User: The target is an alpha/beta fold hydrolase from Bacilli, possibly a single domain of it, and the site mixes greasy side chains with polar groups and a strand's backbone. How does a binder cover the grease without stranding polar atoms away from water?

Target sequence: MQNGALSELLSHWKLENPYIIGHDFGGSTVLRTHLLNEVSFSKIILVDPVAVAPWGSTFFRHVKNYEDAFQGIPEYIHEEIVSTYVKGAMHKEVSVETLEGIKRPRLGKQGQEAFYRQIVQANQKYTDEVEPLYKSINVPVLILWGEEDTWIPLERGQKLHERVSTSSFVTIPEAGHLCRKINQQPCYLIY

Starting 63-residue minibinder: GTIIELESIFLDDSEEDDEDYELIVEEDRELALEIKKAFPDREVVFVVRNMNTGKYTAYRLKN

Model: It has to match both shape and hydrogen bonding. Here the binder's second strand pairs with the target's strand at Y19 and I21, while its helix and loops cover the surrounding surface. Every structure and outcome described is predicted, and none is measured. Each round is compared with the parent, the best design so far.

User: What does E to L at position 43 do, just before the second strand?

Model: It underperforms in silico. E43 lies against target L15 and makes a backbone hydrogen bond with target Y19, whereas the leucine variant cannot be placed reliably. This loop position may prefer a polar side chain despite its greasy neighbor.

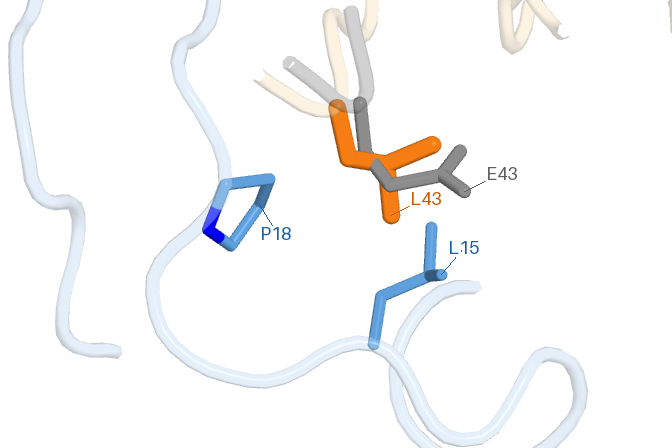
E to L at position 43 near target L15 and P18, with the old side chain gray, the new one orange and target residues blue. Each close-up shows one of several predicted models, with close polar atoms joined by dashes; the text goes by what most predictions agree on, which may be fewer bonds.

User: And V to I at position 45, within that strand?

Model: Predicted binding is weaker. V45 nestles among target L10, W13 and I20, with backbone bonds to Y19 and I21. The variant docks differently, with isoleucine touching target W13 and Y191 and bonding to the backbone of L189. The original spot probably has little room for extra bulk.

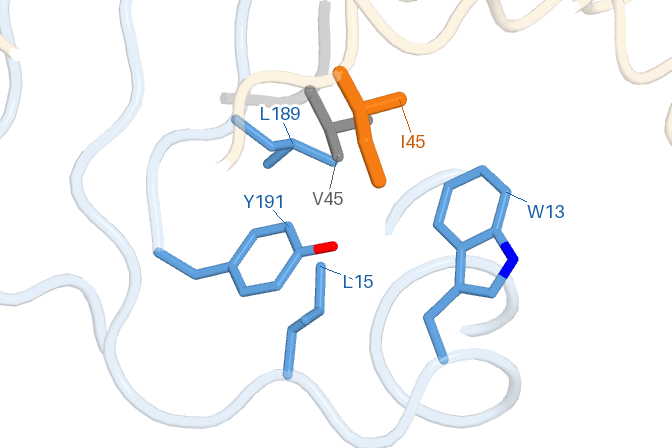
V to I at position 45, with the old binder laid onto the new pose, near target W13, L15, L189 and Y191.

User: What about M to E at position 51, in a loop?

Model: That is predicted to be harmful. Methionine rests against target W151 and L178. Glutamate keeps W151, loses L178 and sits close to target D24, so repulsion between like charges likely compounds the lost hydrophobic contact.

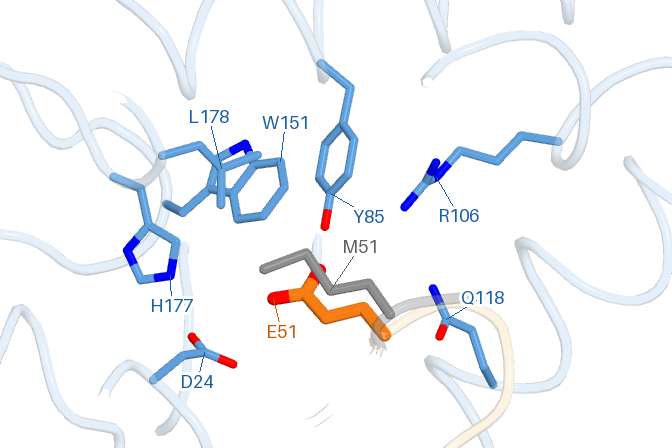
M to E at position 51, with target residues including D24, W151 and L178.

User: How does R to H at position 49, on the second strand, fare?

Model: It comes out ahead in the prediction and becomes the parent. Both side chains touch target F25, and a compact, mostly neutral ring may suit that aromatic neighbor better than a long cation. Contacts also shift elsewhere, with binder L31 gaining target I21 and losing V47, so the cause may not be purely local.

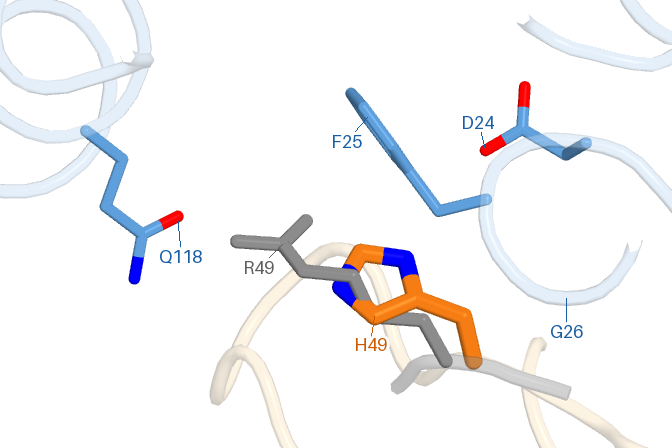
R to H at position 49, beside target D24, F25, G26 and Q118.

User: Next is E to D at position 7, on the first strand.

Model: The prediction is essentially unchanged, and the parent stays. E7 lies against target W13 and hydrogen-bonds to it, while aspartate only grazes target Q2. Binder I4 picks up W13 and binder L6 meets target L6 and L9, which may offset the loss.

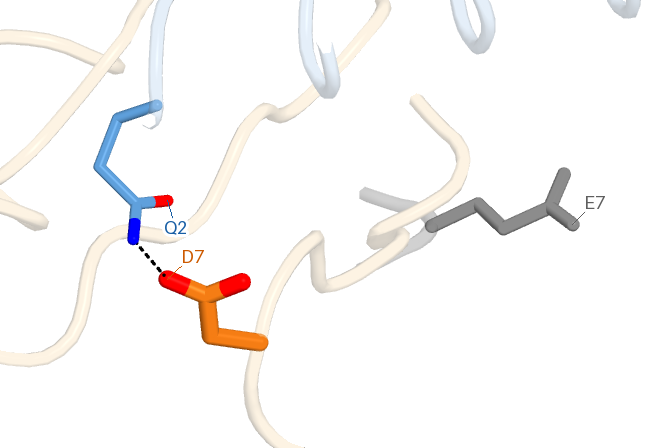
E to D at position 7, with the old binder laid onto the new pose, near target Q2.

User: What happens with D to S at position 12, in the following loop?

Model: It falls far behind in the prediction. Aspartate hydrogen-bonds to target Q2, whereas serine finds no lasting partner. Farther away, binder L31 loses target I21 and I182. The aspartate may help hold the loop and the wider arrangement in place.

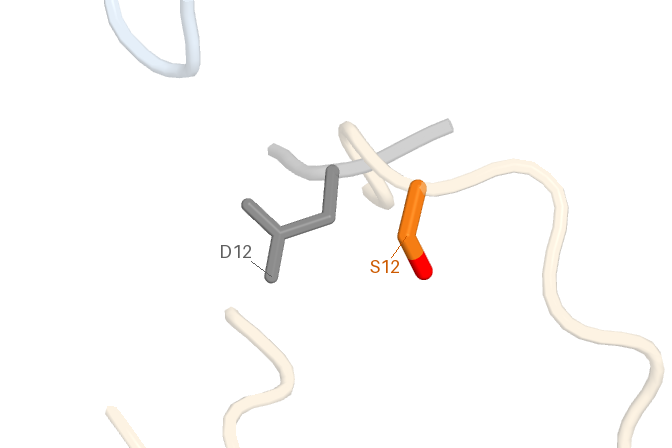
D to S at position 12, with the old binder laid onto the new pose and no target residue close enough to draw.

User: Suppose L to P at position 23, I to V at position 24 and Y to R at position 56 come together.

Model: Predicted binding is much weaker. In the parent's helix, L23 brushes target M90, T98 and I102, and I24 touches target L178. On the third strand, Y56 lies against target Q2, F25 and T29. The variant has no dependable placement. Proline can disrupt a helix and arginine removes an aromatic ring, but no single substitution can be blamed.

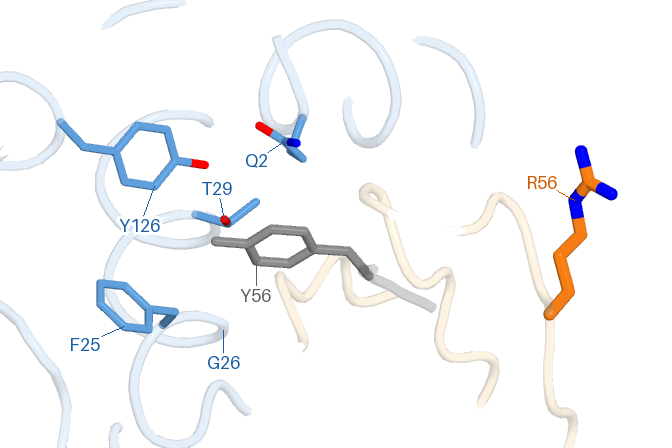
Y to R at position 56, with the variant laid onto the parent's pose, near target Q2, F25 and T29.

User: How about E to K at position 19, E to L at position 43 and R to T at position 60?

Model: The set underperforms badly in silico. The parent's E19 touches target G101, its E43 meets L15 and P18, and its R60 lies along W13 and L15. No convincing complex emerges for the variant. Leucine at 43 has that effect alone in the starting design, so this round says little about the other substitutions.

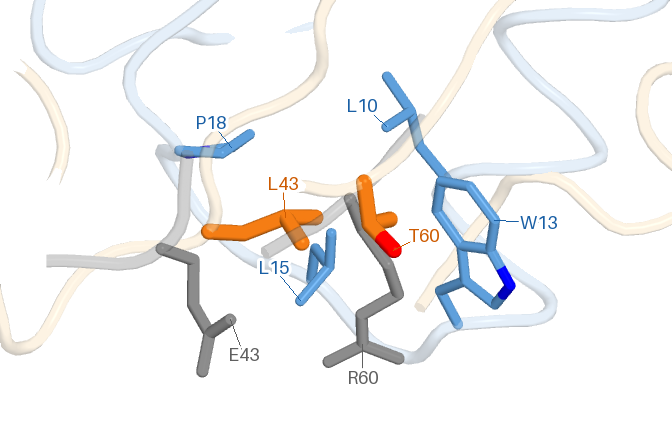
E to L at position 43 and R to T at position 60, with the variant laid onto the parent's pose, near target W13, L15 and P18.

User: And I to L at position 9, E to Y at position 27 and A to H at position 38?

Model: Together they are predicted to be very harmful. Binder position 9 keeps target W13 but loses L9. Tyrosine at 27 still contacts target R180 but gives up C179, and position 38 has no stable contact before or after. The binder shifts, with its L31 leaving target I21 and I182 for Y188. Added bulk on the helix could be responsible, though the effects cannot be separated.

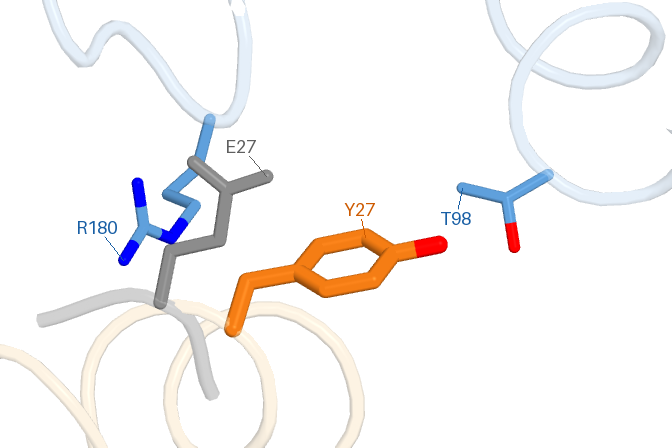
E to Y at position 27, with the old binder laid onto the new pose, near target T98 and R180.

User: What does I to T at position 24 do in the helix?

Model: It is predicted to be harmless, with no real gain, so the parent keeps isoleucine. Contact with target L178 gives way to contact with target H23. That exchange suggests the position can accept a smaller, more polar side chain.

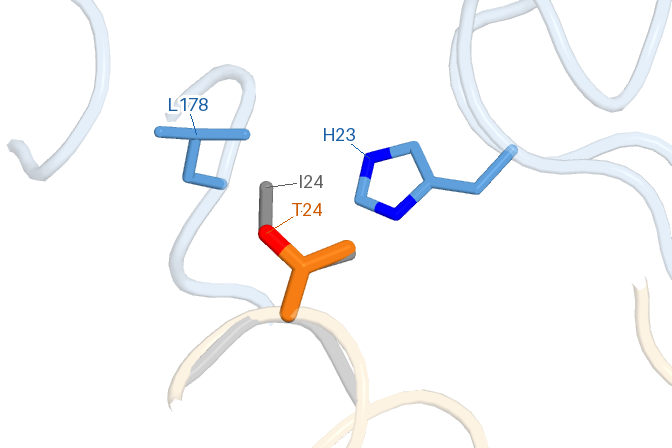
I to T at position 24, near target H23 and L178.

User: And E to Q at position 27?

Model: This variant outperforms the parent in silico and replaces it. Both residues touch target C179 and R180 and hydrogen-bond to the backbone of R180. A neutral amide may be cheaper to shield from water than a carboxylate, although the unchanged local contacts don't establish that. Binder L31 also trades target I182 for L144.

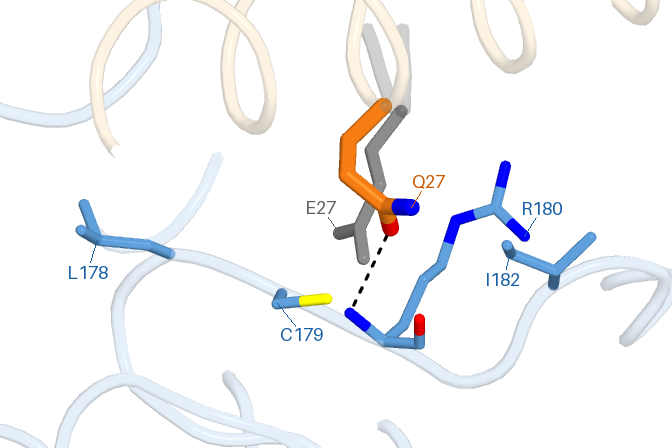
E to Q at position 27, beside target L178, C179, R180 and I182.

User: What comes of G in place of E at position 7?

Model: E to G at position 7 makes predicted binding far weaker. The hydrogen bond and contact with target W13 disappear, and the binder docks another way. Since aspartate is tolerated, losing the acidic group or loosening the strand with glycine may matter more than that particular bond.

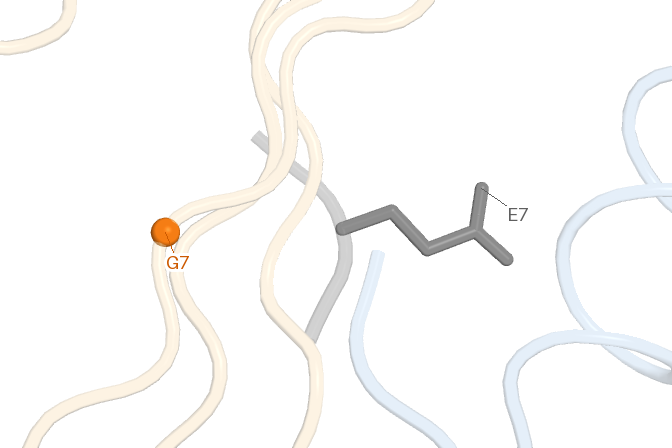
E to G at position 7, with the old binder laid onto the new pose and no target residue close enough to draw.

User: Take F to N at position 10, E to D at position 43 and L to I at position 61.

Model: Predicted binding is stronger, and the whole set is carried forward. F10 has no persistent target contact, and asparagine merely skims target Q121. Aspartate at 43 preserves the contacts with target L15 and P18 and the backbone bond to Y19. Position 61 stays off the interface. Binder Q27 gains a further hydrogen bond to target R180, but the contacts don't reveal which substitution helps.

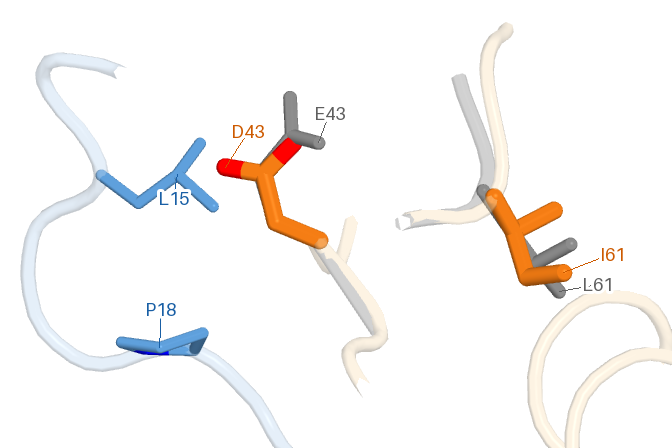
E to D at position 43 and L to I at position 61, with target L15 and P18.

User: What about V to R at position 45?

Model: It comes out far behind in the prediction. Valine's contacts with target L10, W13 and I20 give way to a model with no trustworthy binding position. A long, charged side chain probably cannot fit that hydrophobic cluster while the strands stay paired.

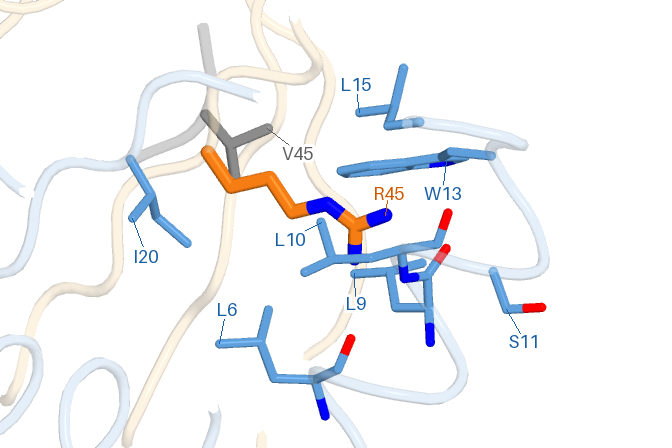
V to R at position 45, with the variant laid onto the parent's pose, among target residues including L10, W13 and I20.

User: And V to L at position 45?

Model: Leucine underperforms in silico. It keeps valine's contacts and strand pairing and also reaches target L15 and P18. However, binder D20 loses its salt bridge to target R106, and binder Q27 loses a hydrogen bond to target R180. As with isoleucine, extra bulk seems to disturb how the rest of the binder sits.

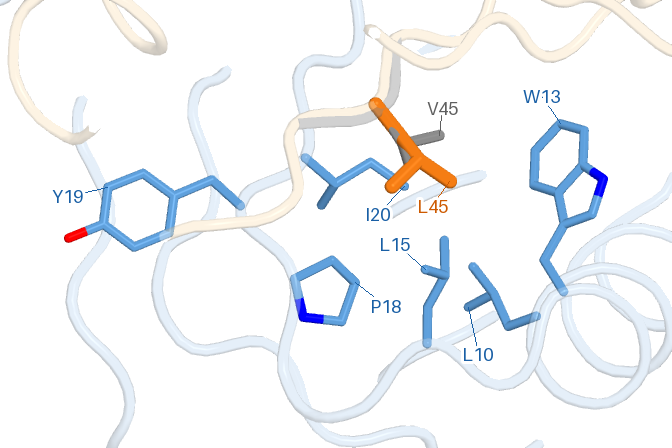
V to L at position 45, among target L10, W13, L15, P18, Y19 and I20.

User: How does V to T at position 47, along the same strand, turn out?

Model: The substitution is predicted to be harmful. Valine touches target L6, I20, G26 and V30, but threonine retains only G26 and the backbone bond to I21. Binder Q27 also loses hydrogen bonds to target R180. The two side chains have similar shapes, so the likely problem is a hydroxyl in greasy surroundings.

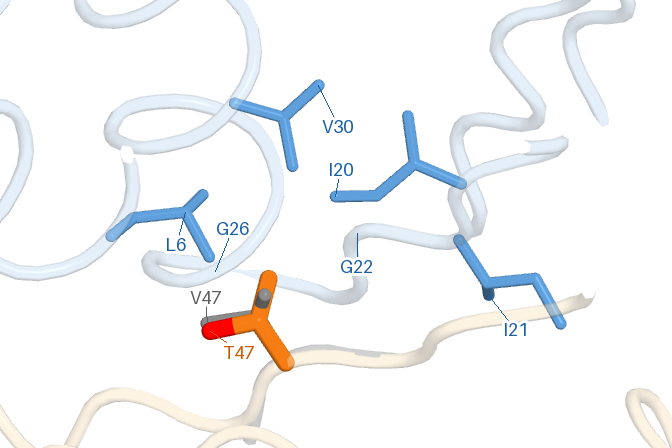
V to T at position 47, with target residues including L6, I20, G26 and V30.

User: What does E to R at position 7 do?

Model: It comes out behind in the prediction. In this parent, E7 makes a backbone hydrogen bond to target Q2, while arginine holds no consistent contact and the binder adopts another orientation. Alongside aspartate and glycine, this suggests a preference for an acid here, though the contacts don't show why.

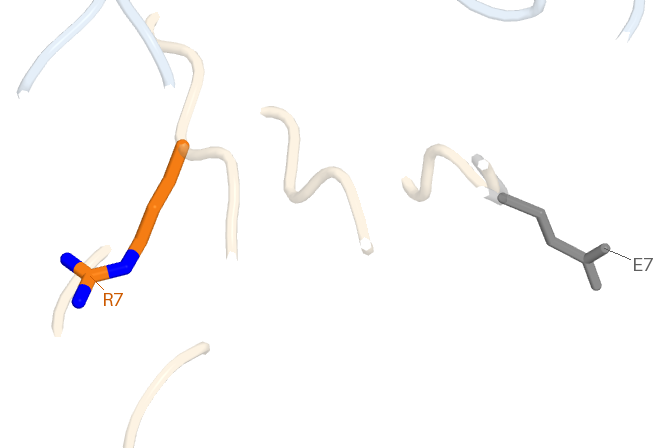
E to R at position 7, with the old binder laid onto the new pose and no target residue close enough to draw.

User: Which design is best overall?

Model: It is the one carrying R to H at position 49, E to Q at position 27, F to N at position 10, E to D at position 43 and L to I at position 61. It comes out far ahead of the start in the prediction, with a confidently modelled interface.

Its sequence: GTIIELESINLDDSEEDDEDYELIVEQDRELALEIKKAFPDRDVVFVVHNMNTGKYTAYRIKN

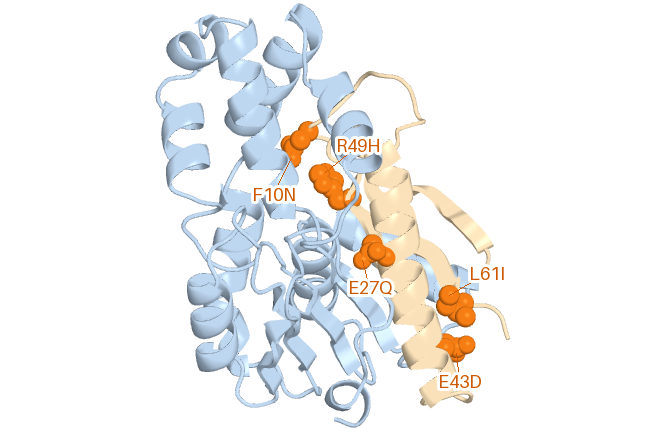
The whole final complex, with the target pale blue, the binder pale orange and side chains that differ from the start as orange spheres.

User: So what does this target want from a binder?

Model: The predictions favor a strand paired with target Y19 and I21, carrying compact hydrophobic valines at binder positions 45 and 47. Beside them, they favor an acid at 43, histidine at 49 against target F25, and methionine at 51 against target W151 and L178.

On the binder's helix, the models prefer glutamine at 27, hydrogen-bonded to target R180, while position 24 tolerates threonine. Binder L31 and I35 cover the hydrophobic surface around target I21, D28 bonds to target H23, and D20 pairs with target R106, though none of these binder residues is varied. Acids are also favored at binder positions 7 and 12, even though D12 is outside the final interface.

The predictions argue against extra bulk or charge at 45, a hydroxyl at 47, leucine at 43, an acid at 51 near target D24, serine at 12, and glycine or arginine at 7. Added local contact is worth little in these models when the rest of the interface loses its fit.